A phenylalanine on a strand of the target offers a binder its aromatic ring, with helices rich in arginine on either side. The target is a GGDEF domain-containing protein from Xanthomonadales, and the binder is a helical minibinder of 66 residues. None of these binders has been made or assayed; all structures and binding effects are predictions.

Target sequence: LTGLPNRRAFDLALKRALEAARREQRPLSLAMLDVDHFKAVNDKYSHSIGDTVLREVGRLLIETSRASDFAARVGGEEFALIFHDTTLVQARSTCERLRQAFHAQADWADVTDLQISFSAGLAEWNGEGESESALVQRADDALYQAKQDGRDRICIG

Starting binder: SLFERLKARLREAGPEGYREVVLAYYAEKFRSIGGEYSEEEYEELMRDAEENAAEFVAIVARDLAQ

Each variant is compared with the parent sequence, the best design up to that point.

## Positions 35, 37 and 59

The first variant changes glycine 35 to serine, tyrosine 37 to leucine and isoleucine 59 to leucine. Gly35 grazes target Arg16, Tyr37 rests against it, and Ile59 meets target Thr2, Arg55 and Arg59. Computed binding goes down. Ser35 hydrogen-bonds to target Arg16 and Glu19, but Leu37 shifts to Leu12, and Leu59 loses Thr2 and a backbone hydrogen bond to Arg59. These losses may outweigh the gains.

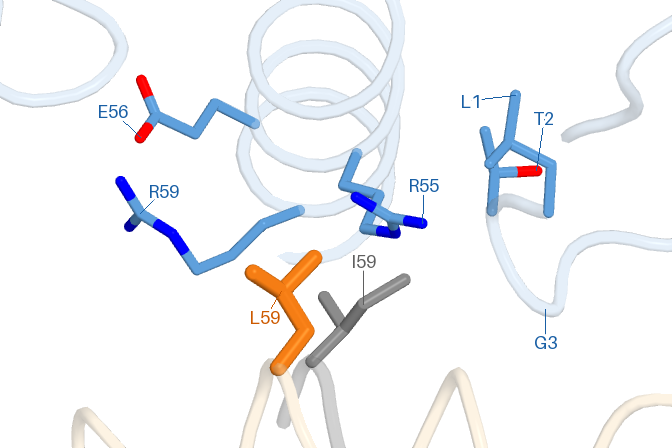
Isoleucine 59 to leucine near target Thr2, Arg55 and Arg59, with the old side chain gray, the new one orange and target residues blue. These views use one predicted model apiece and draw its polar contacts as dashes; the discussion ignores those that don't recur across predictions.

## Position 32

Binder Ser32 lies at the edge of target Ala67, Ser68 and His84. Changing serine 32 to asparagine is predicted to be advantageous. The longer side chain settles against Ala67, probably through added reach, and joins the parent sequence.

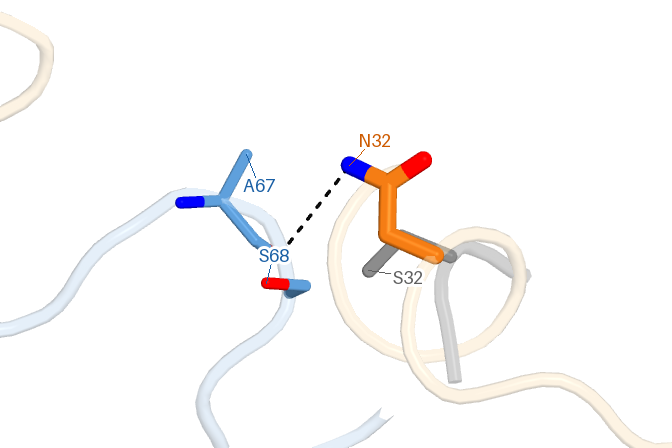
Serine 32 to asparagine beside target Ala67 and Ser68.

## Positions 56 and 59

This variant changes phenylalanine 56 to glutamine and isoleucine 59 to valine. Phe56 covers target Gly3 and Ile62, next to Ile59's contacts with Thr2, Arg55 and Arg59. The predicted effect is strongly negative, and no reliable complex emerges. Both substitutions remove hydrophobic surface from one patch, a plausible cause.

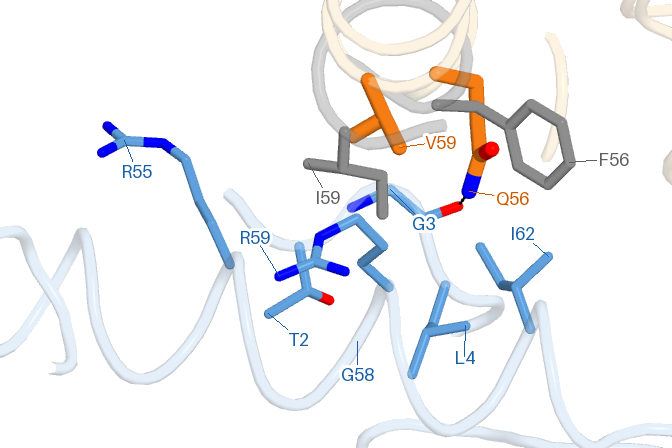
Phenylalanine 56 to glutamine and isoleucine 59 to valine near target Gly3, Arg59 and Ile62.

## Positions 30 and 56

Two rings gain hydroxyls: phenylalanine 30 to tyrosine, at target Phe70, and phenylalanine 56 to tyrosine, at target Gly3 and Ile62. The pair is predicted to be severely damaging, leaving the binder's placement uncertain. Either hydroxyl might be crowded or buried without a partner.

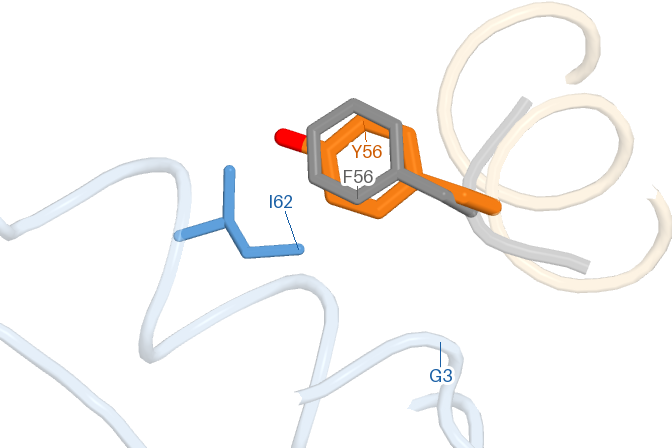
Phenylalanine 56 to tyrosine beside target Gly3 and Ile62.

## Positions 25 and 44

The substitutions are tyrosine 25 to lysine and glutamate 44 to isoleucine. Tyr25 skims target Ile62, while Glu44 forms a salt bridge with target Arg8. Computed binding falls sharply, with no trustworthy pose. Losing an acid and adding a base may suit this arginine-rich surface poorly.

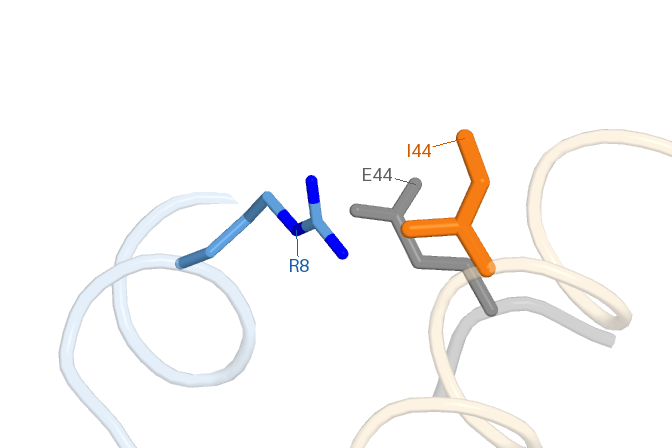
Glutamate 44 to isoleucine opposite target Arg8.

## Positions 26 and 55

Here the changes are tyrosine 26 to tryptophan, at target Pro5, and glutamate 55 to aspartate, at target Leu1. The variant scores above the parent sequence, and both are kept. Trp26 spans Pro5, Ile62 and Phe70, while Asp55 hydrogen-bonds to the Leu1 backbone. Broader nonpolar coverage and a well-placed short acid may both contribute.

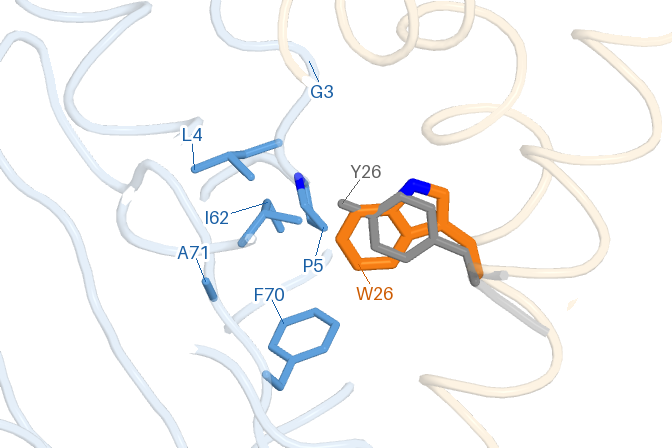
Tyrosine 26 to tryptophan among target Pro5, Ile62 and Phe70.

## Positions 33, 35 and 36

Three neighbors change: isoleucine 33 to methionine, glycine 35 to alanine and glutamate 36 to isoleucine. Ile33 contacts target Ala13, Ala17 and Phe70, Gly35 brushes Arg16, and Glu36 pairs with Arg23. The set is predicted to strengthen binding and is carried forward.

Met33 reaches target Arg26, Ser68, His84 and Asp85, and Ala35 leans on Arg16. Ile36 gives up the salt bridge, but the backbone of binder Gly34 now hydrogen-bonds to Arg23. A better fit of the whole turn may compensate for the lost charge.

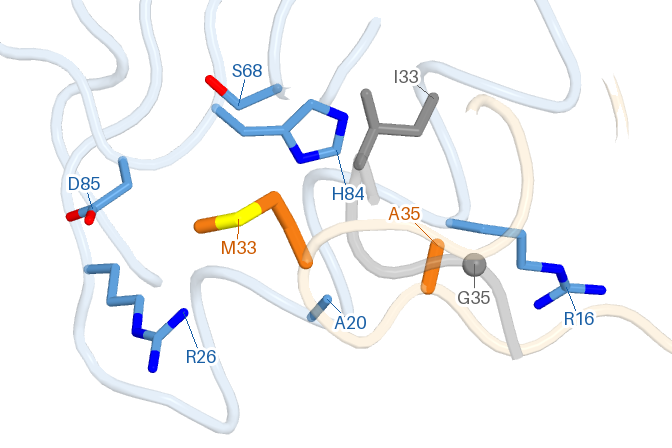
Isoleucine 33 to methionine and glycine 35 to alanine near target Arg16, Ser68 and His84, with the old binder overlaid on the new pose.

## Positions 33, 36 and 55

This variant takes methionine 33 to phenylalanine, isoleucine 36 to alanine and aspartate 55 to glutamate. Met33 lies against target Ser68 and His84, Ile36 grazes Arg16 and Arg23, and Asp55 holds the Leu1 backbone. It scores far below the parent sequence.

Phe33 moves to target Ala13, Ala17, Phe70 and Ile82, and Ala36 only brushes Arg16. Glu55 trades its hydrogen bond for a salt bridge to Arg55. Binder Gly34 loses Arg23 and Trp26 loses Ile62, suggesting a disturbed fit.

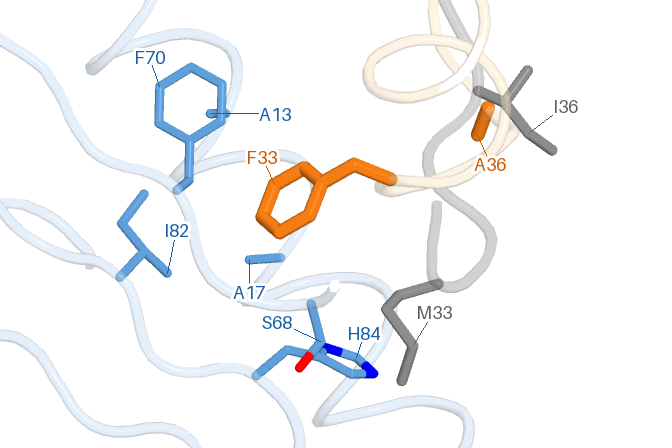
Methionine 33 to phenylalanine and isoleucine 36 to alanine near target Ala13, Phe70 and His84, with the old binder overlaid on the new pose.

## Positions 34 and 41

The next pair is glycine 34 to valine and glutamate 41 to arginine. Gly34's backbone bonds to target Arg23; Glu41 touches target Leu12 and pairs with Arg16. The predicted effect is heavily negative, with no dependable complex. Arg41 would face a like charge, and valine may strain the turn.

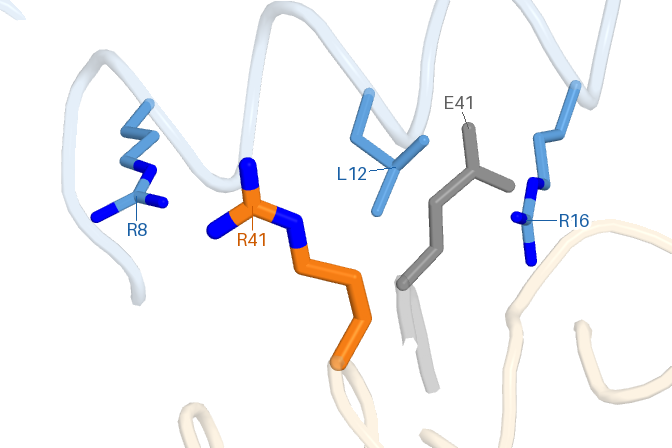
Glutamate 41 to arginine near target Arg8, Leu12 and Arg16.

## Positions 30 and 37

One side chain shrinks and another grows: phenylalanine 30 to alanine, at target Phe70, and tyrosine 37 to tryptophan, at target Ala13 and Arg16. Together they are predicted to weaken binding. Trp37 adds target Leu12, but Ala30 makes no lasting contact, and binder Leu45 leaves Ala9 and Leu12 for Phe70. The repacking may fill the vacated space imperfectly.

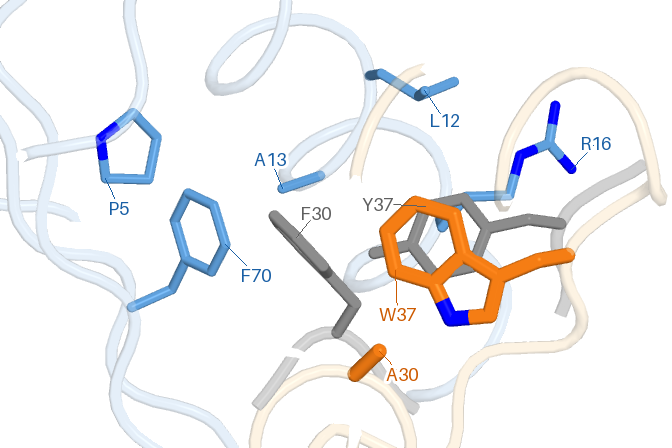
Phenylalanine 30 to alanine and tyrosine 37 to tryptophan near target Leu12, Arg16 and Phe70.

## Positions 25 and 37

The substitutions are tyrosine 25 to phenylalanine and tyrosine 37 to methionine. The former tyrosine skims target Ile62; the latter lies on Ala13 and Arg16. Computed binding goes down. Phe25 has no stable partner and Met37 only grazes Arg16, perhaps because a flexible chain supports arginine less well than a flat ring.

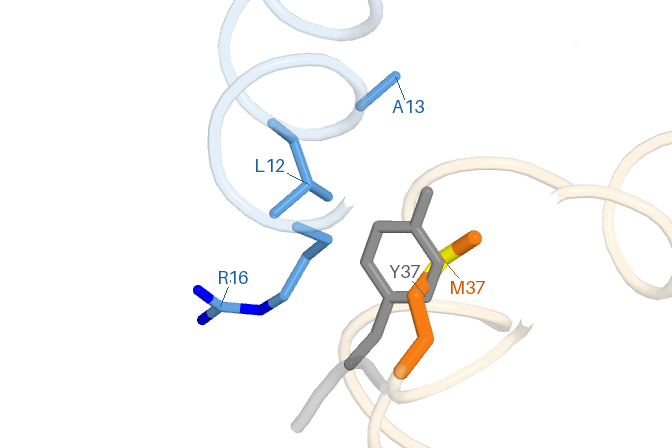
Tyrosine 37 to methionine beside target Leu12, Ala13 and Arg16.

## Positions 34 and 45

This variant changes glycine 34 to histidine, at the backbone link to target Arg23, and leucine 45 to tyrosine, at target Ala9 and Leu12. It is predicted to be very damaging, and its pose is unresolved. The turn may need glycine's flexibility, or tyrosine may overfill leucine's space.

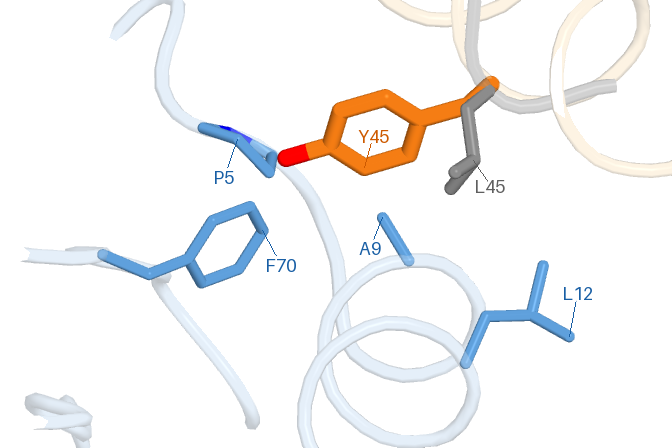
Leucine 45 to tyrosine near target Ala9, Leu12 and Phe70.

## Positions 41 and 48

Two acids are replaced: glutamate 41 to tryptophan and aspartate 48 to leucine. Glu41 pairs with target Arg16, and Asp48 hydrogen-bonds to target Asn6. Computed binding drops steeply. Trp41 still touches Arg16 and Leu48 meets Arg8 and Ala9, but this packing apparently cannot replace the polar interactions.

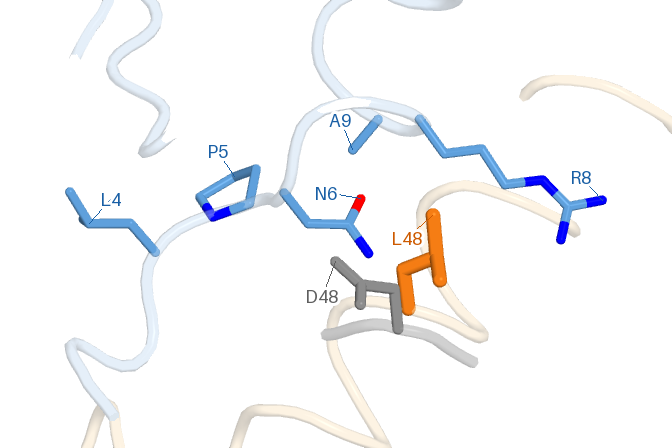
Aspartate 48 to leucine near target Asn6, Arg8 and Ala9.

## Positions 29 and 44

The changes are lysine 29 to glutamate and glutamate 44 to leucine. Lys29 hydrogen-bonds to the backbone of target Arg66 and Asp69, and Glu44 pairs with Arg8. The variant scores far below the parent sequence. Leu44 keeps uncharged contact with Arg8, while Glu29 only skirts Ala67 and Asp69. A carboxylate cannot donate to backbone carbonyls, which likely contributes.

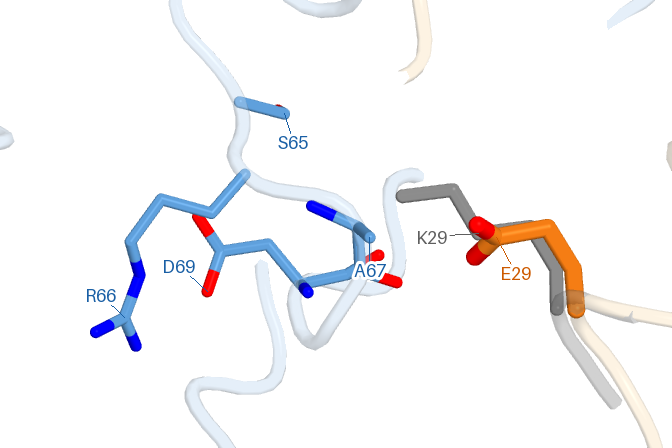
Lysine 29 to glutamate beside target Arg66, Ala67 and Asp69.

## Positions 2 and 30

This variant changes leucine 2 to asparagine, at target Ala67, and phenylalanine 30 to isoleucine, at target Phe70. The predicted effect is positive, and both enter the parent sequence. Asn2 retains Ala67 and Ile30 only brushes Phe70, but binder Lys29 now lies against Ala67, Asp69 and Phe70. The smaller neighbor may give lysine room, though the substituted residues' own contacts explain little.

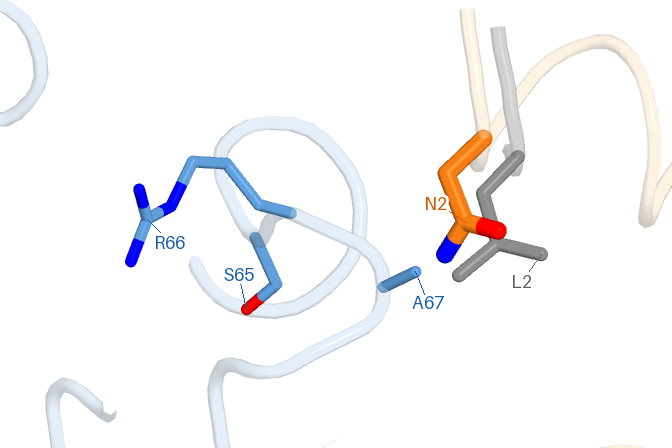
Leucine 2 to asparagine near target Ser65, Arg66 and Ala67.

## Positions 26, 44 and 48

The substitutions are tryptophan 26 to tyrosine, glutamate 44 to aspartate and aspartate 48 to tyrosine. Trp26 spans target Pro5, Ile62 and Phe70, Glu44 pairs with Arg8, and Asp48 now only grazes Pro5, Asn6 and Ala9. The set is predicted to be tolerated, with essentially no change, and the parent sequence stays.

Tyr26 keeps only Pro5, and Asp44 loses Arg8. Tyr48 hydrogen-bonds to the target's Leu4 backbone and covers Pro5 and Asn6, possibly offsetting those losses.

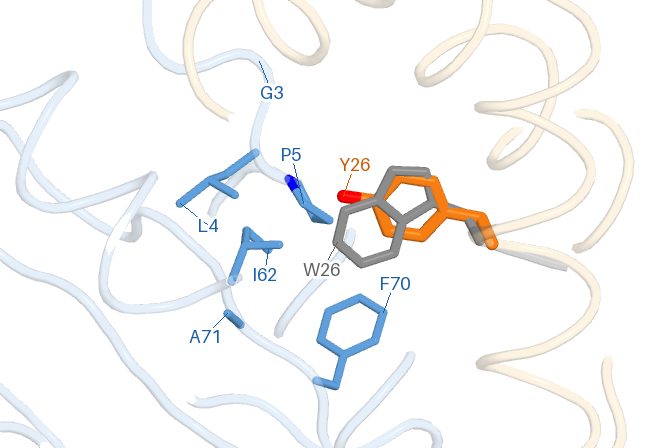
Tryptophan 26 to tyrosine among target Pro5, Ile62 and Phe70.

## What the predictions favor

The best design carries Asn2, Trp26, Ile30, Asn32, Met33, Ala35, Ile36 and Asp55. It scores far above the starting binder, with a confidently modelled interface.

Final binder: SNFERLKARLREAGPEGYREVVLAYWAEKIRNMGAIYSEEEYEELMRDAEENAADFVAIVARDLAQ

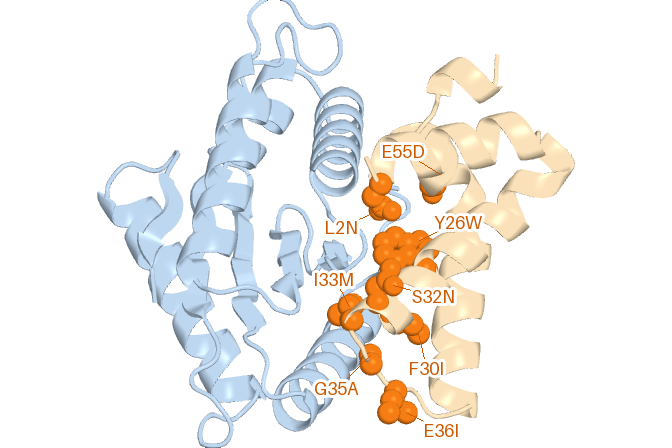
The final complex, with the target pale blue, the binder pale orange and side chains that differ from the start as orange spheres.

Most substitutions come in groups, so preferences at single positions are inferences. The predictions favor nonpolar cover over target Pro5, Ile62 and Phe70, supplied by a large aromatic at binder position 26 and a flexible methionine at 33. Position 30 accommodates isoleucine, while Phe56 and Ile59 cover the patch around target Gly3.

At the polar margins, they favor binder Lys29 donating to the backbone of target Arg66 and Asp69, Asn32 reaching Ala67, and Asp55 meeting the Leu1 backbone. Target Arg16 is best served by an acid at binder position 41 and tyrosine at 37, with glycine at 34 presenting its backbone to Arg23. The binder's salt bridge from 44 to target Arg8 appears dispensable when other contacts compensate.

The changes to avoid, as modelled, are charge reversal at binder positions 29 or 41, side chains at 34, greater bulk at 45, polar groups at 56, and nonpolar replacements for the acids facing target Arg8 and Arg16.